# A nanobody against ribosomal protein bL21

Let's begin with a tyrosine. It sat on a strand at the very start of our target, bL21, a protein of the bacterial large ribosomal subunit. The site around it combined mostly nonpolar strands, a lysine, and loops bearing a glutamate and a proline.

Here is the target: MYAVVKTGGKQYKVSVGEKLKVEQIPAELDSQIELTEVLMIADGESVKVGAPFIEGAKVTAKVVAHGRGEKVRIFKMRRRKHYQKRQGHRQNFTQIEIVAIA

And here is the starting binder, a 125-residue nanobody: QLQLQESGPGLVKPSETLSLTCTVSGGSGSPHYIIHGWIRQPPGKGLEWIGHILNGEFPLYNPSLENRVTISVDTSKNQFSLKLSSVTAADTAVYYCARRDYYFYGGYIYESSYRGQGTLVTVSS

Predicted starting complex, target first:
């Protein structure tokens, strides 16, 4: 069984018991959160799809950590002169553990 | 209309890997979600779902098989595949490839489902 959820502008495939890093969520460690922007739920052969979200569906997760990830290279270009500038950027993340999909 | 055709060896030795390809032909449009899947029917038994892959990225497998199954997609060749490792006589079956397309128009979901004709794979020592 898995779901596809949207949080922080990104989509994630999630399963119960999975730990994953997502865009930072302002929640306390060990708190439970609900992700309600559920695009799809697949359970064996059965597939439910939202338009765009499945009404009433949610993914419950536990916040297990916060941190900063590895550097992410960003491309900056100035209009007119076409400068290329590479800059190191660390993304803040929240690590969550999936508790339930419903 | 979109059509599916299975191909691959009809005979596989025990402990080897069963490998099948499904070729997709015809069809047009750009589905929002594409599910490529495999099912099988052992002789004298019902259909058994093997697994599927969502948009070529997110697999889901039958728990009884999941340690031995890989499903993958090659969009450049309009093909998707099944690999089932460490086969035994219990894996003898007719294997079918399947595809489901989901489209979203004006808040509605439209589904099209496709299945191949099936191919017999015999596992024999």
């Amino acid at each position: 069984m898995y779901a596809v959820v949207k949080t922080g502008g990104k989509q994630y495939k999630v399963s119960v018991g999975e730990k994953l890093k997502v865009e930072q969520i302002p929640a306390e460690l060990d708190s439970q959160i609900e992700l309600t922007e559920v695009l799809m739920i697949a359970d064996g052969e059965s597939v439910k799809v939202g338009a765009p979200f499945i009404e009433g569906a949610k993914v419950t997760a536990k916040v297990v950590a916060h941190g900063r990830g590895e550097k992410v290279r960003i491309f900056k270009m100035r209009r007119r002169k076409h400068y290329q500038k590479r800059q190191g950027h660390r993304q803040n993340f929240t690590q969550i553990e999936i508790v339930a999909i419903a | 209309q979109l059509q599916l055709q299975e191909s691959g060896p009809g005979l596989v030795k025990p402990s080897e890997t069963l490998s099948l390809t499904c070729t997709v032909s015809g069809g047009s449009g750009s589905p929002h979600y594409i599910i490529h899947g495999w099912i099988r029917q052992p002789p004298g038994k019902g259909l058994e779902w093997i697994g599927h892959i969502l948009n070529g990225e997110f697999p889901l497998y039958n728990p009884s098989l999941e340690n031995r199954v890989t499903i993958s997609v090659d969009t450049s060749k309009n093909q998707f595949s099944l690999k089932l490792s460490s086969v035994t006589a219990a894996d003898t079956a007719v294997y079918y490839c399947a595809r489901r397309d989901y489209y979203f128009y004006g808040g509605y979901i439209y589904e099209s489902s496709y299945r191949g004709q099936g191919t017999l794979v015999t596992v024999s020592s």

Every structure and binding effect here was computed, and only experiments could confirm them. Numbering runs sequentially along each chain, with no antibody scheme, so our tyrosine is target Tyr2. Each variant made its swaps in the best binder so far, which I'll call the parent.

## 1. Leu60Asp

Leu60, in the binder's CDR2, rested against target Tyr2, Ala42 and Gly44. Following Leu60Asp, the target was predicted to be bound worse than by the parent. No reliable pose emerged, though in this setting a charge may have been a poor trade for nonpolar contact.

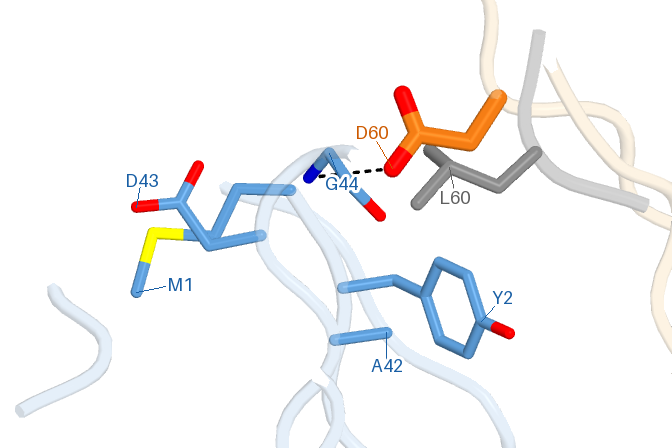
Leu60Asp near target Tyr2, Ala42 and Gly44, with the old side chain gray, the new one orange and target residues blue. Dashes in these pictures mark polar contacts in a single prediction; the description keeps to bonds found in a majority of the models.

## 2. Leu54Asn and Phe104Arg

Leu54 in CDR2 touched target Tyr2 and Met40, while Phe104 in CDR3 covered target Val49, Gly50 and Ala51. The computed consequence of Leu54Asn with Phe104Arg was weakened binding. The binder's placement was uncertain. Both swaps made nonpolar contact residues polar, and either could have been responsible.

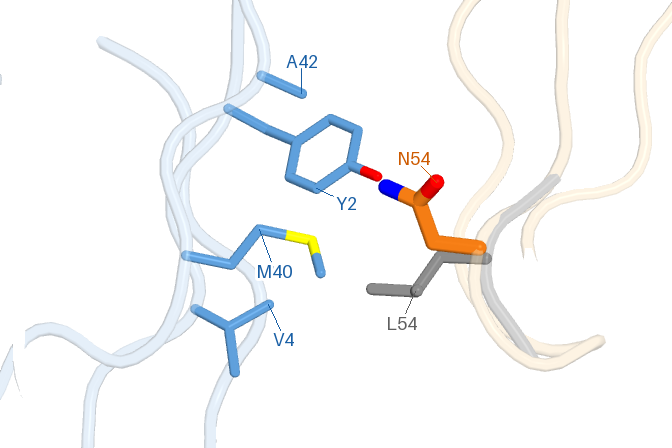
Leu54Asn, laid onto the parent's pose, near target Tyr2 and Met40.

## 3. Leu60Val and Gly107Ser

Leu60Val shortened the side chain facing target Tyr2, Ala42 and Gly44, and Gly107Ser replaced a CDR3 glycine that grazed target Ala51. With both, the modelled binder held the target less firmly. There was no trustworthy structure to explain why.

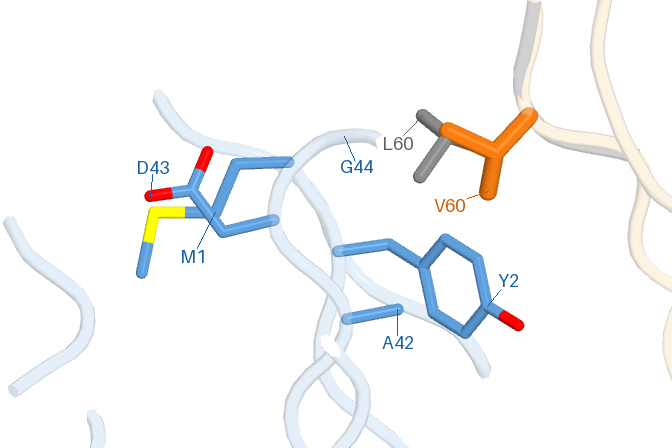
Leu60Val, laid onto the parent's pose, near target Tyr2, Ala42 and Gly44.

## 4. Phe104Trp and Ile109Gly

In CDR3, Phe104 and Ile109 both leaned on target Val49, Gly50 and Ala51. Once Phe104Trp and Ile109Gly were made, the binder was expected to grip more tightly, and this variant became the parent.

Trp104 met target Val49 and Ala51 and reached Pro52, while Gly109 only brushed Ala51. Binder Tyr33 also gained contact with target Leu39. Perhaps removing the isoleucine made room for the broader ring, but I can't credit either swap alone.

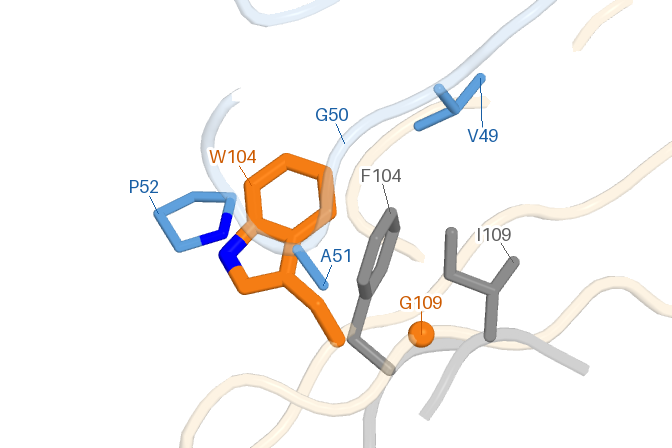
Phe104Trp and Ile109Gly beside target Val49, Gly50, Ala51 and Pro52.

## 5. Leu60Asp

In this new parent, Leu60 still lay against target Tyr2, Ala42 and Gly44. Following Leu60Asp, predicted binding was far worse. The complex could not be modelled with confidence; plausibly the leucine's nonpolar contacts still mattered here.

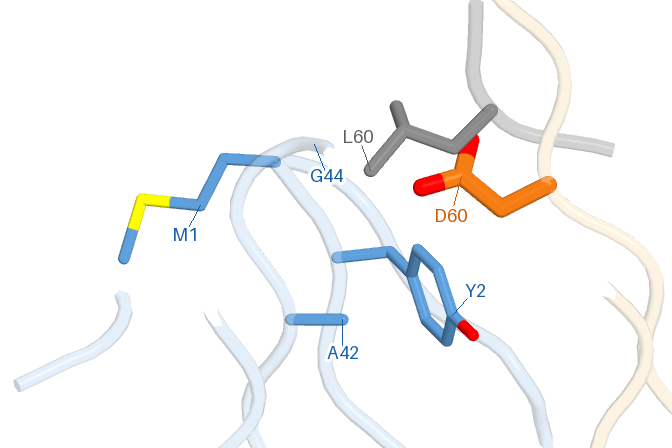
Leu60Asp beside target Tyr2, Ala42 and Gly44.

## 6. His52Leu

His52 in CDR2 made a hydrogen bond to our tyrosine, target Tyr2. The predicted consequence of His52Leu was greatly weakened binding. No dependable pose remained, but a leucine side chain cannot make that bond, which may explain the loss.

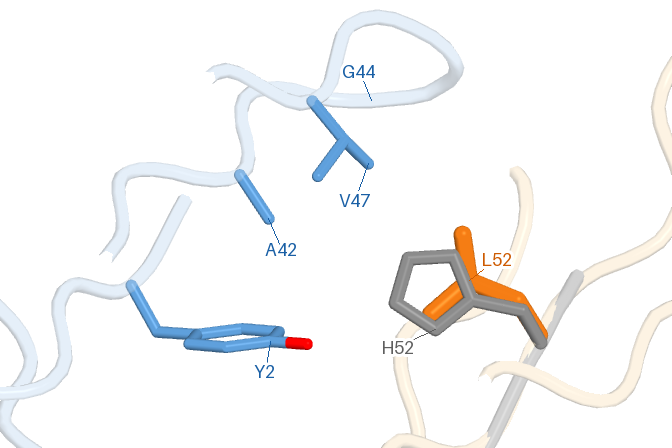
His52Leu, laid onto the parent's pose, near target Tyr2, Ala42 and Val47.

## 7. Tyr102Thr

Tyr102 in CDR3 lay across target Val47 and Val49. With Tyr102Thr, the modelled binder held the target far less firmly. Its position was unresolved, though I suspect a small threonine could not replace a broad ring's surface.

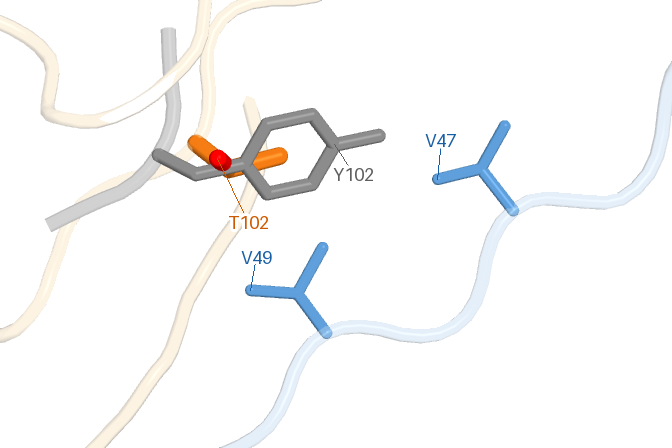
Tyr102Thr beside target Val47 and Val49.

## 8. Ile35Tyr

Ile35 in CDR1 nestled against target Val47. Once Ile35Tyr was made, the expected grip was far looser than the parent's. No convincing arrangement was found, and the tyrosine may simply have been too bulky.

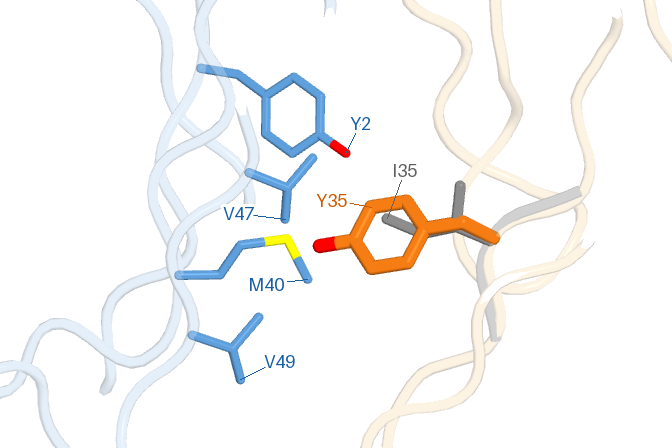
Ile35Tyr, laid onto the parent's pose, near target Met40, Val47 and Val49.

## 9. Leu54Phe

Back in CDR2, Leu54 contacted target Tyr2 and Met40. Following Leu54Phe, the target was predicted to be bound far better, and the swap was carried forward.

Phe54 sat against target Val4, Leu39 and Met40, so the larger ring probably filled this hydrophobic strand surface more completely. Its neighbours adjusted too. Binder Tyr33 lost contact with target Met40 and a hydrogen bond to Gln11, but now touched Pro52 and bonded to its backbone. The backbone of binder Phe58 gained a hydrogen bond to target Tyr2, and binder Leu60 left target Ala42.

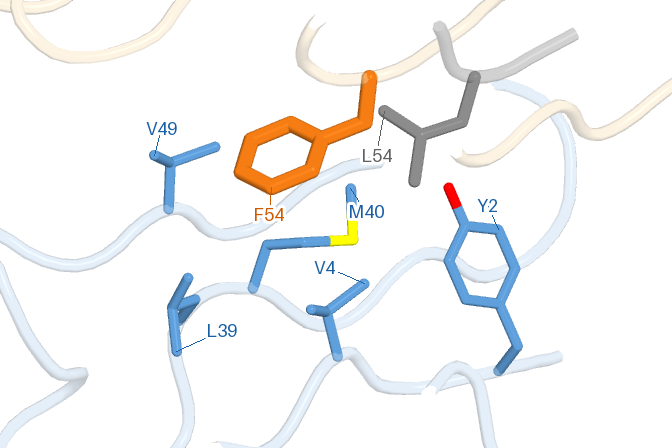
Leu54Phe among target Tyr2, Val4, Leu39 and Met40.

## 10. Tyr33His

Tyr33 in CDR1 now touched target Leu39, Val49 and Pro52, and hydrogen-bonded to the proline's backbone. The computed consequence of Tyr33His was weakened binding. Histidine kept only the Val49 contact, presumably being too short to span the rest.

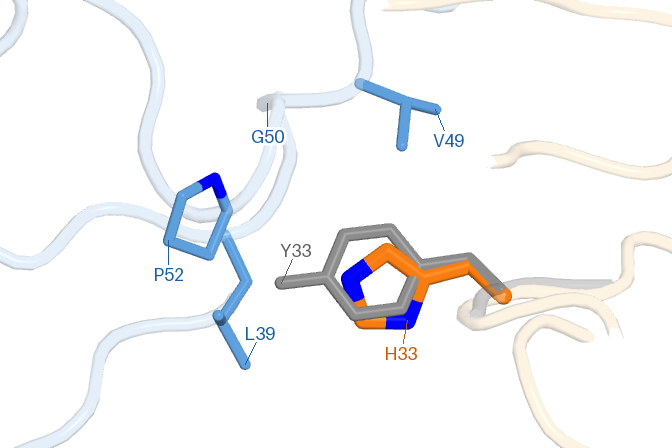
Tyr33His beside target Leu39, Val49 and Pro52.

## 11. Phe58Leu and Trp104Leu

Phe58 in CDR2 covered target Val4, Gln11 and Lys13, its backbone bonded to Tyr2, while Trp104 rested on target Ala51 and Pro52. With Phe58Leu and Trp104Leu, the modelled binder held on far less firmly. No credible pose resulted. Lost aromatic surface at either position could have been the cause.

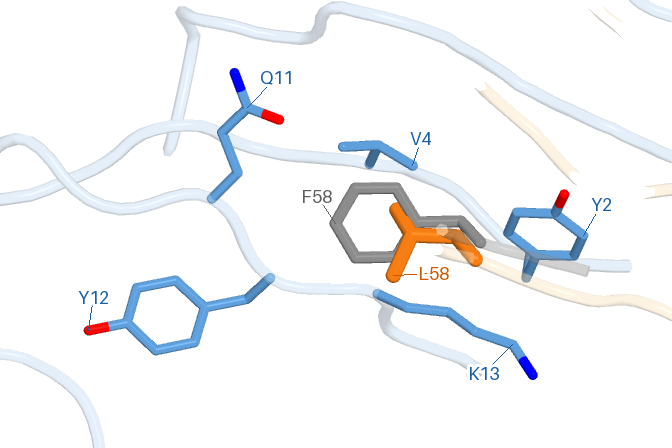
Phe58Leu beside target Tyr2, Val4, Gln11 and Lys13.

## 12. Tyr102Thr

In the current parent, binder Tyr102 touched just target Val49. Once Tyr102Thr was made, the binder was expected to grip more loosely. Threonine still reached Val49, and binder Arg100 even gained a hydrogen bond to the backbone of target Val47, so the contacts alone did not explain the drop.

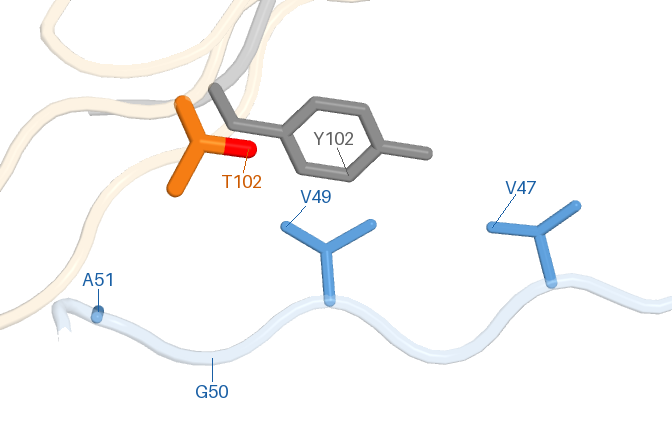
Tyr102Thr near target Val47, Val49, Gly50 and Ala51.

## 13. Leu60Asp

Binder Leu60 at this point lay against target Tyr2 and Gly44. Following Leu60Asp, the target was predicted to be bound better, and this variant became the parent.

Asp60 stayed against target Tyr2 and formed a salt bridge with target Lys13, although binder Phe58 lost its backbone bond to Tyr2. Remember that this same swap had twice fared worse. Only Leu54Phe separated this variant from variant 5, so Phe54 may have settled CDR2 where the charges could pair.

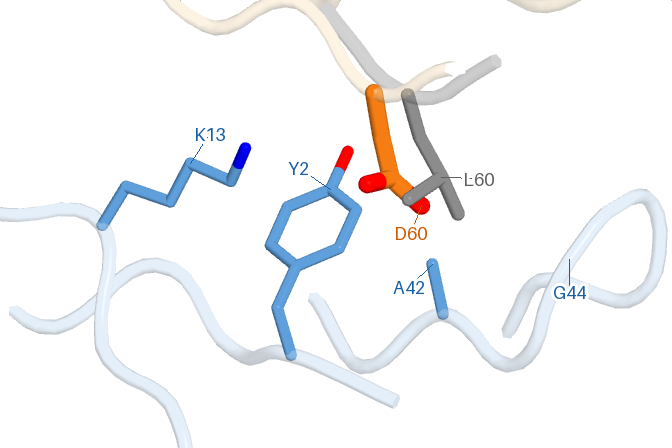
Leu60Asp beside target Tyr2, Lys13, Ala42 and Gly44.

## 14. Tyr102Leu

Tyr102Leu replaced the CDR3 ring lying on target Val49 with a branched side chain. The predicted consequence was greatly weakened binding. Leucine still touched Val49, but the salt bridge between binder Asp60 and target Lys13 disappeared. The ring may have helped position the wider interface.

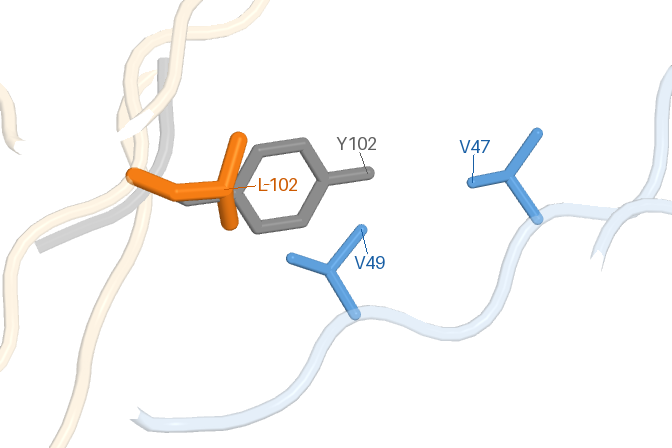
Tyr102Leu beside target Val47 and Val49.

## 15. Tyr102Phe and Trp104Tyr

Binder Tyr102 met target Val49, and Trp104 met target Ala51 and Pro52. With Tyr102Phe and Trp104Tyr, the modelled binder held the target about as firmly, and the parent stayed. The new rings kept those contacts, suggesting that aromatic character mattered more than the exact ring.

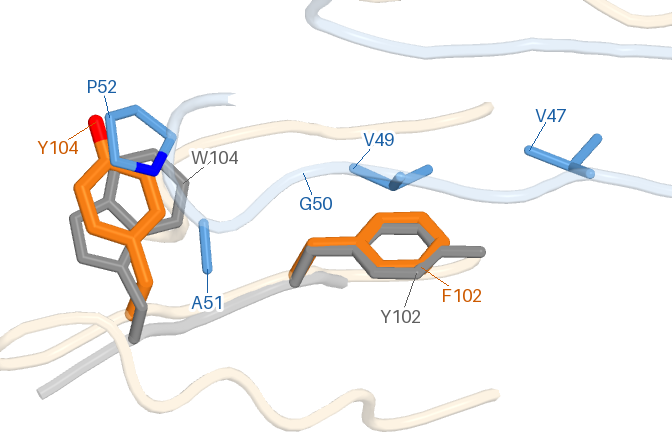
Tyr102Phe and Trp104Tyr beside target Val49, Ala51 and Pro52.

## 16. Ile35Leu

Returning to CDR1, Ile35 still touched target Val47. Once Ile35Leu was made, the expected grip was about as tight as before, and the swap was not kept. Leucine preserved that contact, probably because of its similar size, although binder Phe54 lost touch with target Val4.

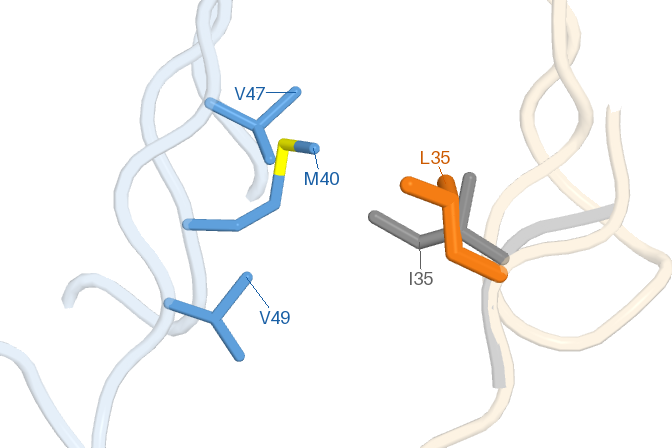
Ile35Leu beside target Met40, Val47 and Val49.

## 17. Ile35Val

Ile35Val took one carbon from that same side chain facing target Val47. Following the swap, predicted binding was worse than the parent's. Valine made no lasting contact with the target, apparently falling just short.

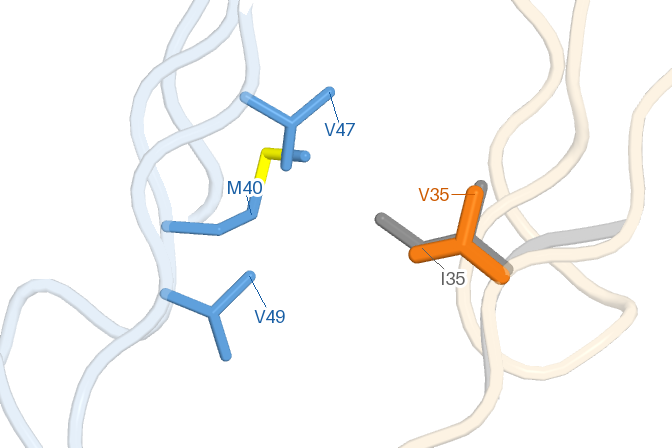
Ile35Val beside target Met40, Val47 and Val49.

## 18. Tyr33Asp

Binder Tyr33 spanned target Leu39, Val49 and Pro52 and bonded to the proline's backbone. The computed consequence of Tyr33Asp was greatly weakened binding. Aspartate merely skimmed target Val49 and Gly50, the binder shifted, and its Phe54 came away from target Leu39. A short, charged side chain seemed ill suited to this nonpolar patch.

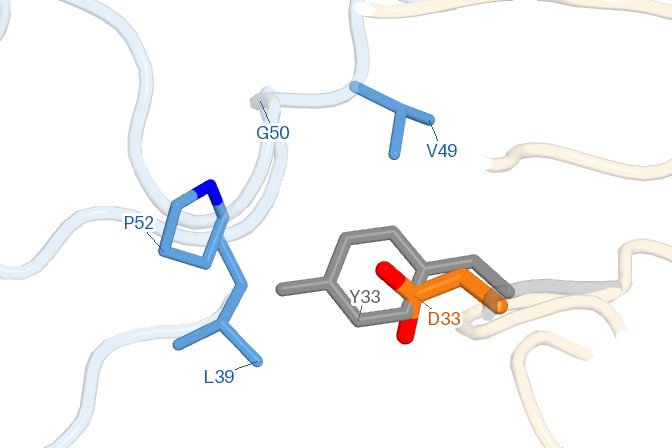
Tyr33Asp near target Leu39, Val49, Gly50 and Pro52.

## 19. Arg100Leu and Trp104Tyr

In CDR3, Arg100 hydrogen-bonded to the backbone of target Glu45, and Trp104 lay on target Ala51 and Pro52. With Arg100Leu and Trp104Tyr, the modelled binder held the target less firmly. Tyr104 kept the tryptophan's contacts, whereas Leu100 found no stable partner. I suspect the lost hydrogen bond, though Arg100Leu was never tried alone.

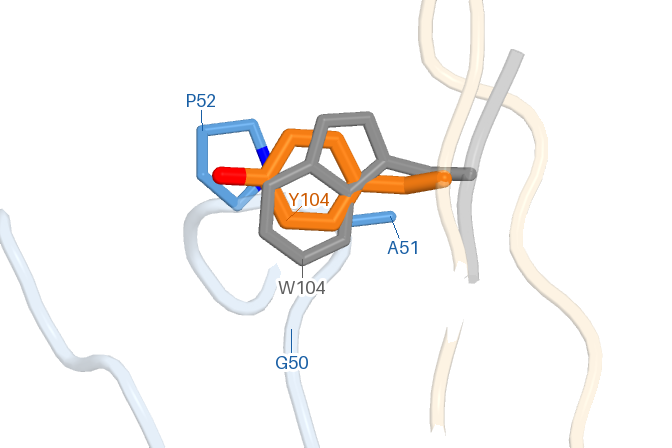
Trp104Tyr beside target Gly50, Ala51 and Pro52.

## What this target wanted

The best design overall was variant 13, carrying Leu54Phe, Leu60Asp, Phe104Trp and Ile109Gly. It was predicted to bind far better than the start, with a confidently modelled interface.

Here is its sequence: QLQLQESGPGLVKPSETLSLTCTVSGGSGSPHYIIHGWIRQPPGKGLEWIGHIFNGEFPDYNPSLENRVTISVDTSKNQFSLKLSSVTAADTAVYYCARRDYYWYGGYGYESSYRGQGTLVTVSS

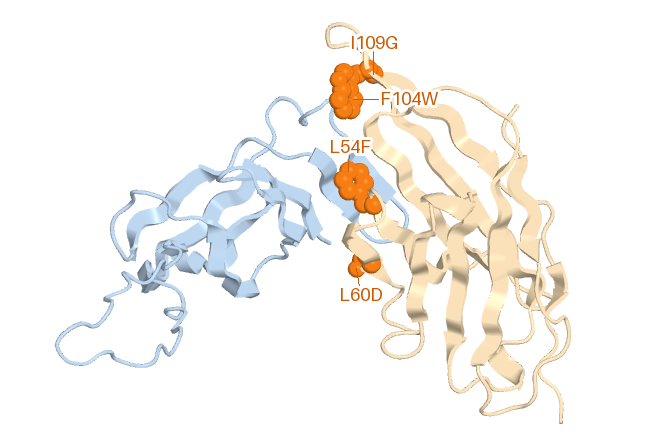
The whole final complex, with the target pale blue, the binder pale orange and side chains that differ from the start as orange spheres.

So what should you take away? The predictions favored aromatic rings across the target's nonpolar surface: binder Phe54 on target Val4, Leu39 and Met40, and binder Tyr33 spanning target Leu39, Val49 and Pro52. They also favored rings at binder positions 102 and 104, facing target Val49 and the Ala51–Pro52 loop, with some freedom over which ring. Binder position 35 suited isoleucine or leucine against target Val47. Binder Phe58 covered target Val4, Gln11 and Lys13, and framework Trp49 met target Gly44 and Glu45, though neither was tested alone.

The favored polar links ran from binder His52 to target Tyr2, probably from binder Arg100 to the target's Glu45 backbone, and from binder Asp60 to target Lys13, which helped only once Phe54 was present. By these predictions, you should avoid trading the contact rings for small or aliphatic side chains, making position 35 much larger or any smaller, or removing the histidine that met our opening tyrosine.